# Designing an antibody Fv against Q9LSS7

A lysine set between a glutamine and an asparagine lends a long, charged side chain to a polar loop of the target, the protein with UniProt accession Q9LSS7.

Target sequence: MGNTSDDDKILSYEDVVLRRSDLDILNGPIFLNDRVIEFYLSFLSTVHSSTTISLIPPSIAFWISNCPDTEYLKDFMKPLNLRDKDLLILPVNDNSNVEVAEGGLHWSLLVYYKEANTFVHHDSYMGVNRWSAKQLFKAVSPFVSNGDASYKECTDTPQQKNGYDCGVFLLATARVICEWFSSGGMKNRDELWFANVKETVPDLVNHLREEILALIKKLMSESVSK

Starting antibody: VH: QVQLQESGPGLVKPSQTLSLTCSFSGFSLSTSGVGVGWIRQPSGKGLEWLAHIYWDDDKSYNPSLKSRLTISKDTSKNQVSLKITSVTAADTAVYFCARYPGSTFDYWGQGTLVTVSS VL: DIQMTQSTSSLSASVGDRVTITCRASQGIFNYLSWYQQKPGKAVKLLIYAASSLQSGVPSRFSGSGSGTDYTLTISSLQQEDFATYFCQQSYSTPYTFGQGTKLEIK

A model of the two together, with the target as the first chain:
């Protein structure tokens, strides 16, 4: 439940405003919300600042997947300039009800890598978001390729150990892929980022909530210190 | 083909320690995201989750029993063990082990009956 | 602890019937719900995970549905081999609790 000091703004970071309740989410054994996910994706965008990487906010990815009008989708997508991107990071949520604003049940990650012309879906809960990921793939593919991009389900994706860490897996996987890309990307053509994700994400997930919380606290301190 | 087999003592006296071993094949605990868990079922009753252990040695225990439970693994032998200390008649049950690839138990052993009796 | 309730402990049906078994959680579990089948003398079998995902090798006559606190297992045309006890289980938060079971019997 909200509290009486509830949702005091604690930090403005890029286009994201964090509130006190978002710190509580990071501390608890509960789902990450859209704000925390968008915050960390914005942070990754800053750290891996490149005109060829785009980390799509959850609200934008959700809208793209659920847009009923093809002509409106074209107008919406044009300013995003996705055709010029070499790497796209797209959060996937299984919330199909546009009338409900609460977060979806499960988070996963869809990634496009232009050099391979391939979309890859990473799902930490046994592939349950496959349908949602395919809808997002179908909606985005015409705007990054001529509709000929491949779709791949990565079956080696690290699996979550509890019911509420799917968002943490999403963020950890996105971070590892961004680091892979920033380090030169595909050097051996047989395996994209898959080995890096498999080797790194399980350990990273164990303390990523604490890292994000520490990051937020550091940024809060810097915004006060003058 | 994933298979799991439980082994245990059959009969245990009150106050002693119950030791159970799960031997499995068709998968390995060297695989990221995979675990093995223990579930028990007293005669004519429902199922009760006891514990599970993951490939990275991360462990979870039923809080009501945590002080009496120890789960461990031997990856090279494809085995997972469970110990329950200070057993009473309430610990009489069929004990199952099952593979836990996260969020569900997808393959189960046939179970082994353990009776706690003087 | 999250309590899982199967309101019906026993259900009688005939071969060919459509059967529905229900399960209610004491709080939202966000589709972290599995259905299992248990027969005497046999290993427990996973049927459905994530509320609606069919486990490999399970006949398509089995399906799962639901959300929030209310979940349903459906057998579209009951077969002789489907007479068994069915359990739901939540895997959202420890302890991972089971429903008490619904025994499906021949009418």

All structures and binding effects described here are inferred by computation, and none is measured. HC and LC mark the antibody's heavy and light chains, each numbered sequentially. Every trial modifies the incumbent, the best design so far.

1. The starting design has no reliable placement on the target, so its contacts are unknown. What does LC F30R do in CDR-L1? It is predicted to leave binding equally poor, and the starting design stays. Exchanging an aromatic ring for a positive charge yields no dependable complex.

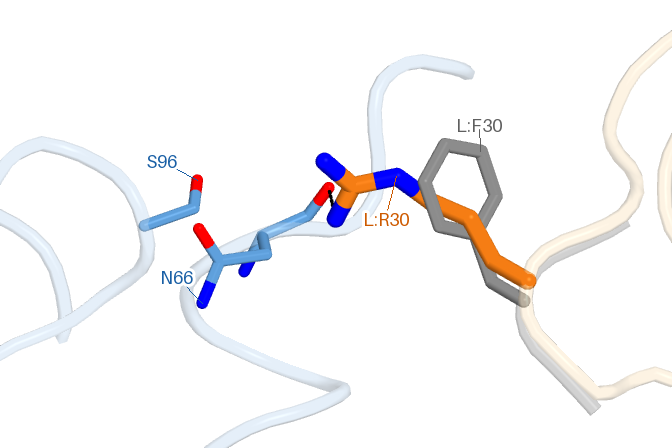
LC F30R near target Asn66 and Ser96, with the earlier binder overlaid on the new pose, the old side chain gray, the new one orange and target residues blue. Here and below, any dashes link polar atoms that lie close in one sampled model; only those that persist from model to model count as bonds in the text.

2. What about LC Y32S, which shrinks another CDR-L1 aromatic with no known partner? Predicted binding is just as poor, and the substitution is dropped. The antibody's position remains too uncertain to interpret.

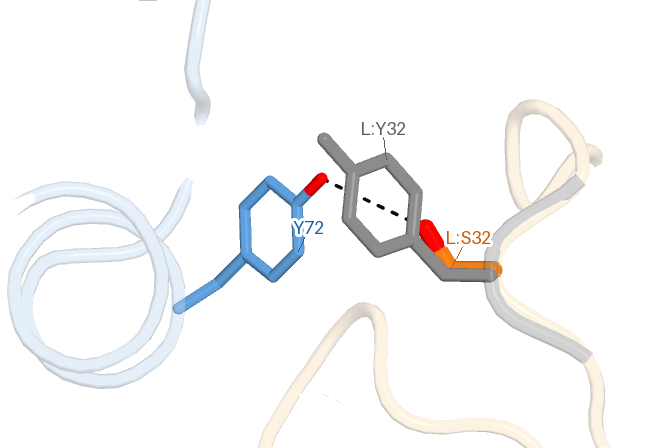
LC Y32S in overlay, with target Tyr72.

3. What happens when HC G33S/H52Y and LC A50Y enlarge residues in CDR-H1, CDR-H2 and CDR-L2, none with established contacts? Together they are predicted to improve binding greatly, giving a new incumbent. HC Ser33 hydrogen-bonds with target Asp156, and HC Tyr52 rests against target Lys161. LC Tyr50 hydrogen-bonds to target Asp94 and lies against Tyr125 and Val128. Tyrosine's broad ring and polar tip plausibly suit this mixed surface, though no single substitution can take the credit.

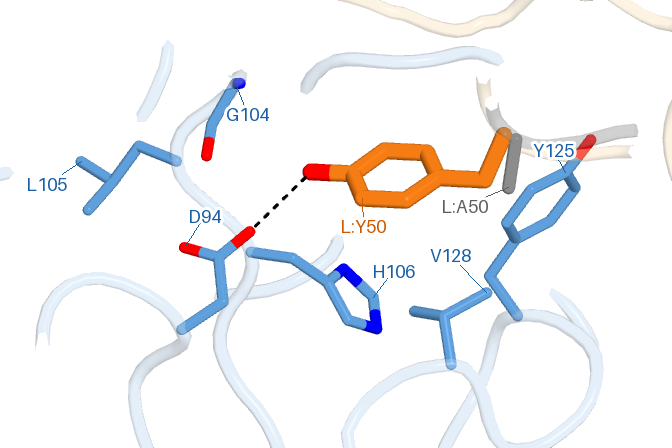
LC A50Y among target Asp94, Tyr125 and Val128.

4. HC Ser33 and Tyr52 meet target Asp156 and Lys161, while LC Phe30 touches target Phe31. How does HC S33G/Y52H with LC F30Y fare? The set is predicted to be very damaging and is discarded. No credible placement survives, so LC Tyr50 appears insufficient in this background.

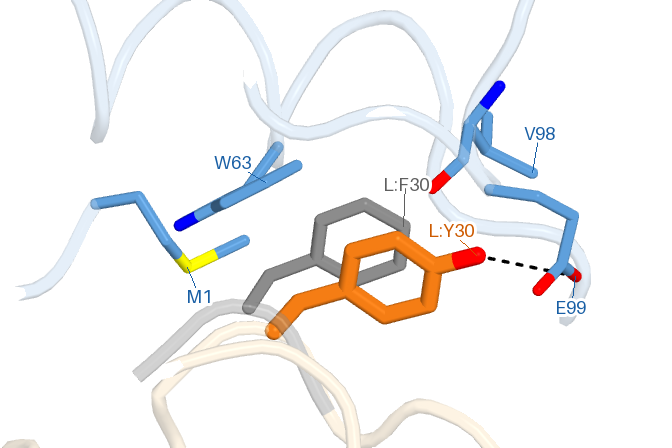
LC F30Y in overlay, with target Trp63, Val98 and Glu99.

5. HC Gly102 in CDR-H3 grazes target Tyr125, Gln159 and Gln160. What follows from HC S33G/G102A with LC F30S, which also replaces the partners of target Asp156 and Phe31? This is predicted to impair binding severely, and the incumbent stands. The complex becomes uncertain, leaving no contacts to explain why.

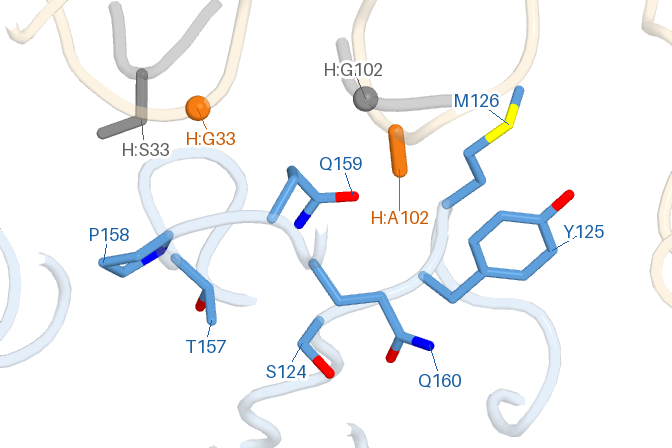
HC S33G/G102A with target Tyr125, Met126, Pro158 and Gln159.

6. Suppose HC S33G and LC F30S replace those same partners of target Asp156 and Phe31, but HC Gly102 stays? The pair is predicted to boost binding and is carried forward. HC Gly33 has no lasting contact, LC Ser30 only brushes target Leu105, and LC Tyr32 loses a hydrogen bond to the backbone of target Gly163, so the contacts do not explain the gain. Comparison with trial 5 does isolate HC G102A as harmful in this background, perhaps because its methyl restricts the loop's shape.

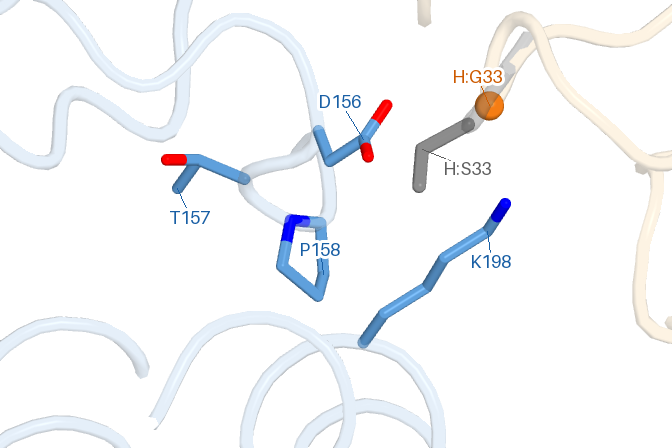
HC S33G beside target Asp156, Thr157, Pro158 and Lys198.

7. HC Asp56 in CDR-H2 skims target Lys161 and Pro202, HC Gly102 still grazes target Tyr125, and LC Gly28 in CDR-L1 has no regular partner. What comes of HC D56Y/G102A with LC G28R? The combination is predicted to diminish binding sharply and is rejected. No trustworthy complex emerges. The alanine is a suspect, although its companions may contribute.

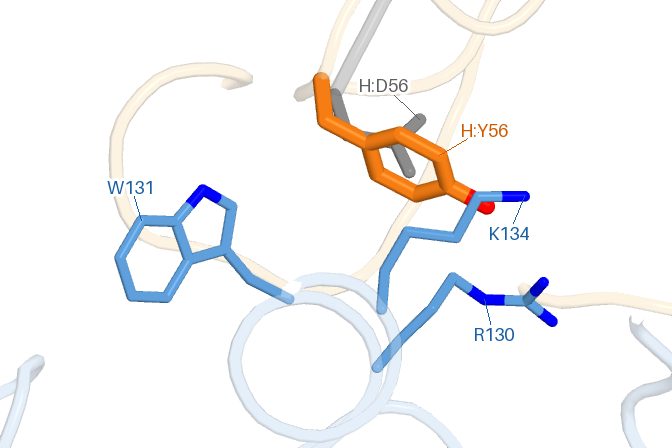
HC D56Y in overlay, with target Arg130, Trp131 and Lys134.

8. How does HC V34M/G102A perform, changing a CDR-H1 valine without stable target contact and the glycine beside target Tyr125? It is predicted to be very harmful, so the incumbent remains. The antibody has no settled position, which suggests that the longer methionine cannot compensate for the alanine.

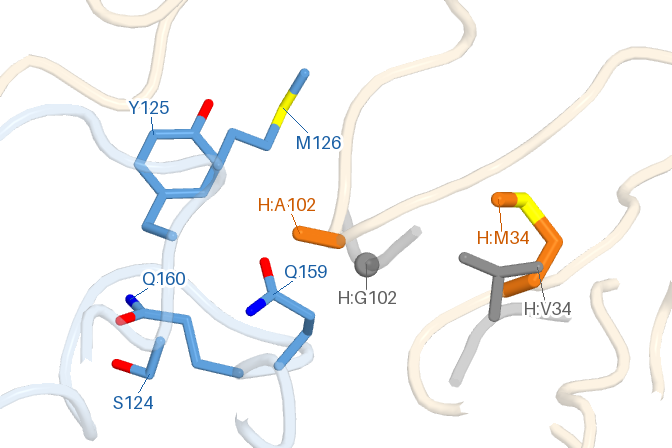
HC V34M/G102A with target Tyr125, Met126, Gln159 and Gln160.

9. HC Trp55 in CDR-H2 covers target Lys198 and Pro202. In CDR-H3, HC Pro101 touches target Met126, while HC Ser103 meets target Tyr125 and Lys161 and hydrogen-bonds to the backbone of Gln160 and Asn162. What does HC W55E/P101T/S103E do? It is predicted to impair binding greatly and is not kept. No reliable arrangement remains. Lost ring packing, a looser loop and the cost of burying glutamates are all possible causes.

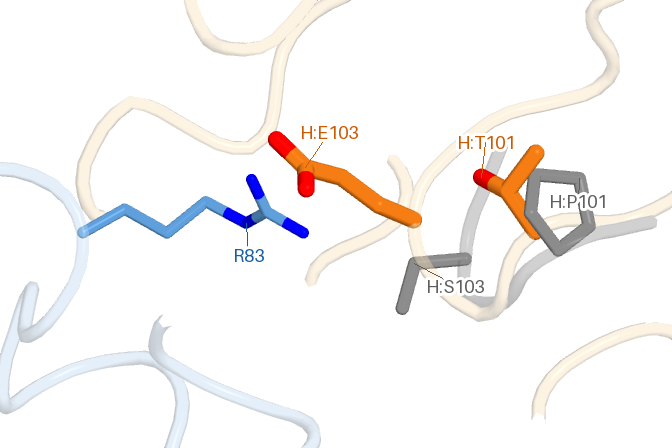
HC P101T/S103E in overlay, with target Arg83.

10. Neither HC Ser60 in CDR-H2 nor LC Gly28 consistently reaches the target, and HC Gly102 touches it only lightly. What is the effect of HC S60Y/G102A with LC G28R? The set is predicted to be highly damaging and is dropped. The placement is again unresolved, as in every design so far that combines HC Ala102 with HC Gly33 and LC Ser30.

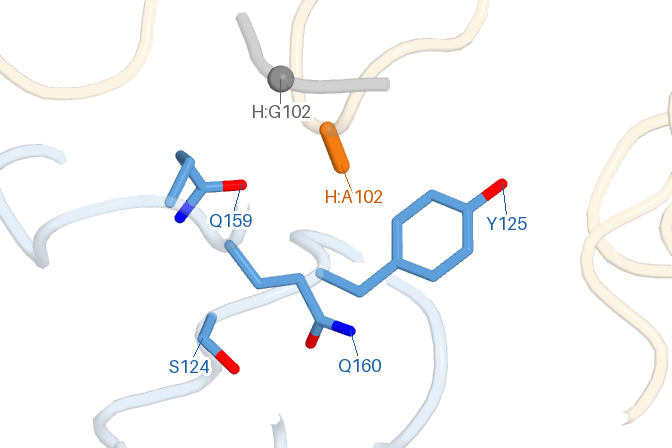
HC G102A near target Ser124, Tyr125, Gln159 and Gln160.

11. HC Gly33 and LC Gly28 lack steady partners, HC Gly102 grazes target Tyr125, and LC Ser30 brushes target Leu105. What about HC G33S/G102A with LC G28R/S30T? This is predicted to be advantageous and becomes the incumbent. HC Ala102 nestles against target Tyr125, Met126 and Gln159, and HC Ser33 hydrogen-bonds to target Asp156. LC Thr30 packs against target Leu105, while LC Arg28 finds no stable partner. HC Ser103 gains a hydrogen bond to target Tyr125, although it and HC Tyr54 lose bonds to the target backbone. The alanine's value seems to depend on context. Since LC Arg28 was also present in trials 7 and 10, HC Ser33 or LC Thr30 more likely accommodates it.

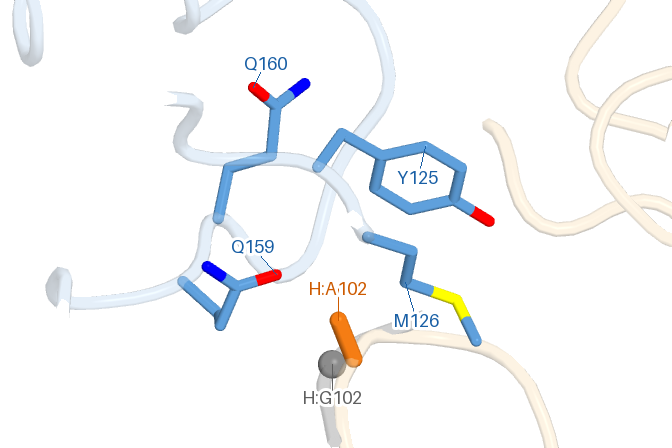
HC G102A with target Tyr125, Met126, Gln159 and Gln160.

12. Target Lys161 forms a salt bridge with HC Asp58 in CDR-H2, touches HC Ser103, and hydrogen-bonds through its backbone to LC Tyr96 in CDR-L3. How does HC D58W/S103W with LC Y96E fare? It is predicted to diminish binding drastically, and the incumbent holds. No dependable complex is found. The tryptophans may crowd the lysine while removing both its charge partner and the serine's bond to target Tyr125.

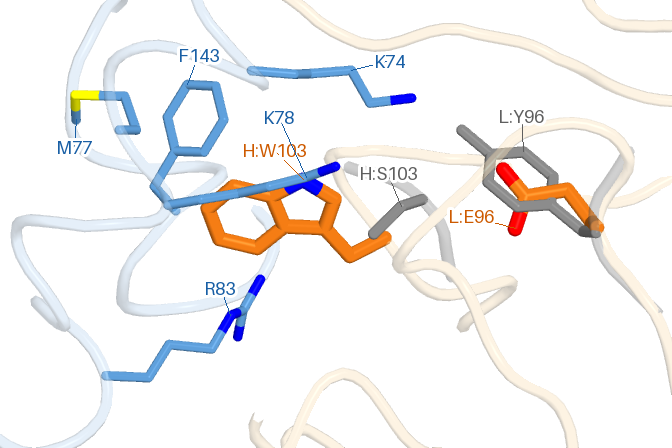
HC S103W and LC Y96E in overlay, with target Lys74, Met77, Lys78 and Phe143.

13. HC Tyr54 in CDR-H2 leans on target Lys161. LC Tyr32 hydrogen-bonds to target His106 and Gln160 and lies against Tyr125 and Gly163. What happens with HC Y54F and LC Y32L? The pair is predicted to be very harmful and is rejected. Both replacements keep their packing partners, but LC Leu32 cannot make the hydrogen bonds. The antibody shifts, separating HC Ser33 from target Asp156 and HC Tyr52 from target Lys161. New contacts elsewhere apparently fail to replace that anchoring.

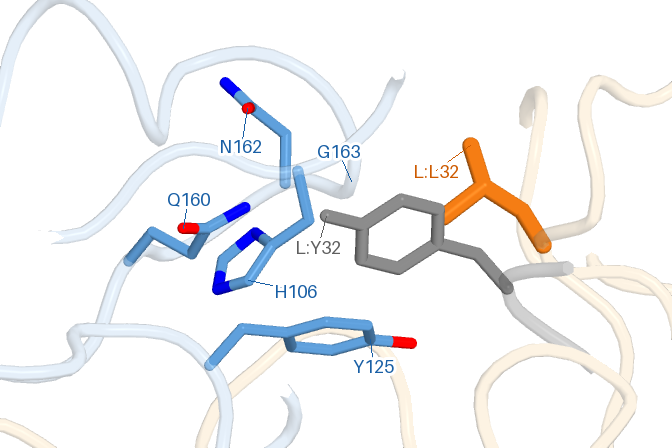
LC Y32L among target His106, Tyr125, Gln160 and Gly163.

14. HC Tyr100 in CDR-H3 also lies against target Lys161. What does HC Y100L do alone? It is predicted to be tolerated, with no clear gain, so tyrosine stays. Leucine makes no persistent contact, while HC Ser33 packs against target Asp156 and HC Thr104 gains a hydrogen bond to target Tyr125. This ring appears dispensable, perhaps because other residues already surround the lysine.

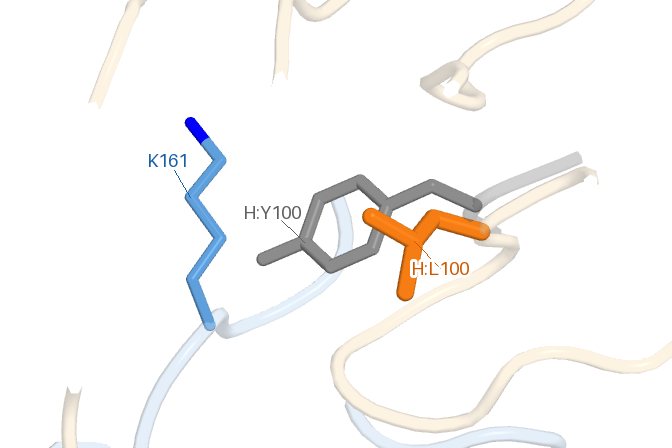
HC Y100L beside target Lys161.

15. HC Ser33 hydrogen-bonds to target Asp156, whereas LC Thr94 in CDR-L3 has no regular partner. What results from HC S33G with LC T94D? These are predicted to impair binding greatly, and neither is kept. HC Gly33 merely skims target Gln159, and LC Asp94 engages nothing steadily. Target Lys161 gains a salt bridge to HC Asp56 but loses HC Tyr52 and Tyr100. The result fits the idea that HC Ala102 needs HC Ser33, though the new aspartate may share the blame.

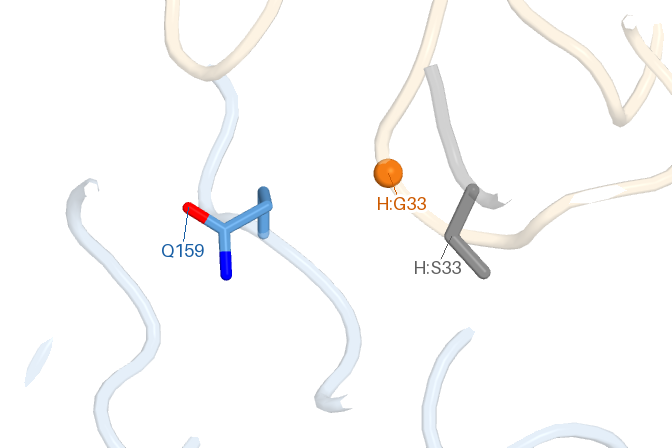
HC S33G in overlay, with target Gln159.

16. What if HC D57R and LC S34A/A51T/T94E change positions in CDR-H2 and all three LC loops that lack lasting target contacts? The set is predicted to be slightly helpful and becomes the incumbent. Only LC Glu94 reaches the target, grazing Lys161, while HC Thr104 gains a hydrogen bond to target Tyr125. Weak charge attraction or subtle loop adjustments could account for the small gain.

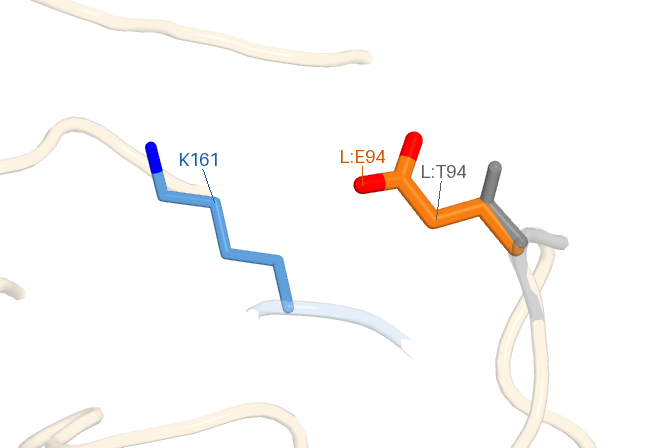
LC T94E beside target Lys161.

17. LC Tyr50 hydrogen-bonds to target Asp94 and the Gly104 backbone. LC Tyr92 in CDR-L3 rests on target Gly163 and Tyr164. How does LC Y50F/Y92L perform? It is predicted to diminish binding, so both tyrosines stay. LC Phe50 packs against target Leu105, His106, Tyr125 and Val128 but lacks the bonding hydroxyl. LC Leu92 keeps a backbone hydrogen bond with target Gly163 but loses Tyr164. Either loss could matter, as could CDR-H3's reduced contact with target Tyr125 and Met126.

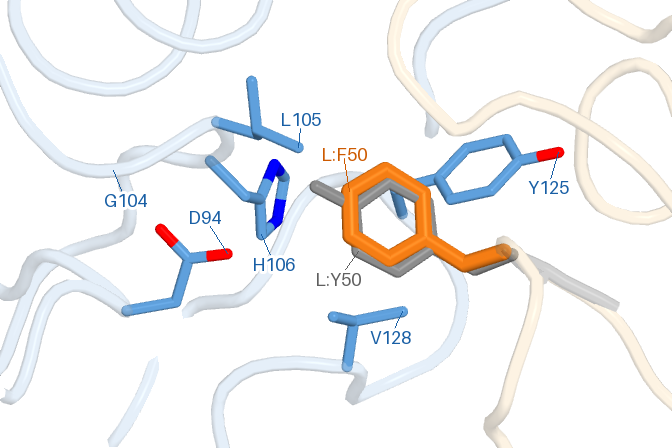
LC Y50F among target Asp94, Gly104, Tyr125 and Val128.

18. What does HC Y54T do, removing a ring that rests on target Lys161? It is predicted to be harmless but no clear improvement, leaving the incumbent in place. Threonine scarcely reaches the lysine, while HC Asp58 packs against it, possibly compensating. This tolerance points toward LC Y32L as the problem in trial 13, without proving it.

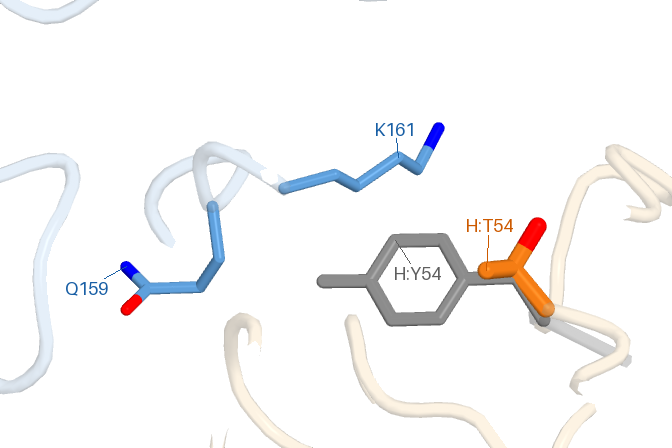
HC Y54T with target Gln159 and Lys161.

The best design overall comes from trial 16 and is predicted to bind far better than the start. It carries HC G33S/H52Y/D57R/G102A and LC G28R/F30T/S34A/A50Y/A51T/T94E.

Final antibody: VH: QVQLQESGPGLVKPSQTLSLTCSFSGFSLSTSSVGVGWIRQPSGKGLEWLAYIYWDRDKSYNPSLKSRLTISKDTSKNQVSLKITSVTAADTAVYFCARYPASTFDYWGQGTLVTVSS VL: DIQMTQSTSSLSASVGDRVTITCRASQRITNYLAWYQQKPGKAVKLLIYYTSSLQSGVPSRFSGSGSGTDYTLTISSLQQEDFATYFCQQSYSEPYTFGQGTKLEIK

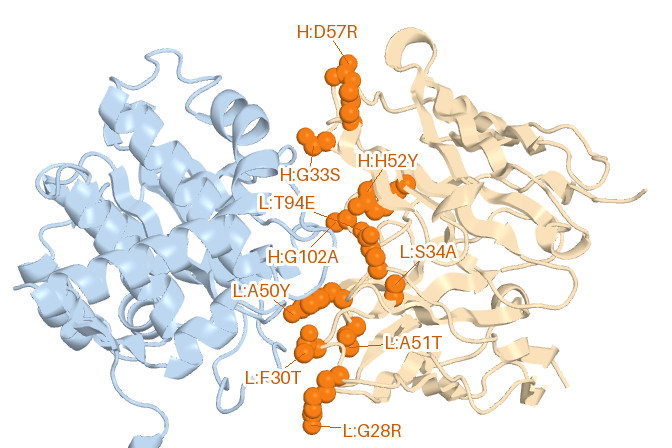
The whole final complex, with the target pale blue, the binder pale orange and side chains that differ from the start as orange spheres.

The predictions favor an interface built around target Lys161 and Tyr125. The lysine is met by an acid at HC 58, aromatic packing from HC Tyr52 and a backbone hydrogen bond from LC Tyr96, while the rings at HC 54 and 100 appear individually replaceable. Target Tyr125 and Met126 suit a compact CDR-H3, with proline, alanine, serine and threonine at HC 101 to 104. That alanine is favored only in designs that also have HC Ser33, the partner of target Asp156.

Around this core, the predictions favor hydrogen-bonding tyrosines at LC 32 and 50, a ring at LC 92 against target Tyr164, and HC Trp55 over target Lys198 and Pro202, although these were changed only in combinations. They argue against bulky or acidic residues at HC 103, against swapping the LC tyrosines for purely hydrophobic side chains, and against pairing HC Gly33 with HC Ala102.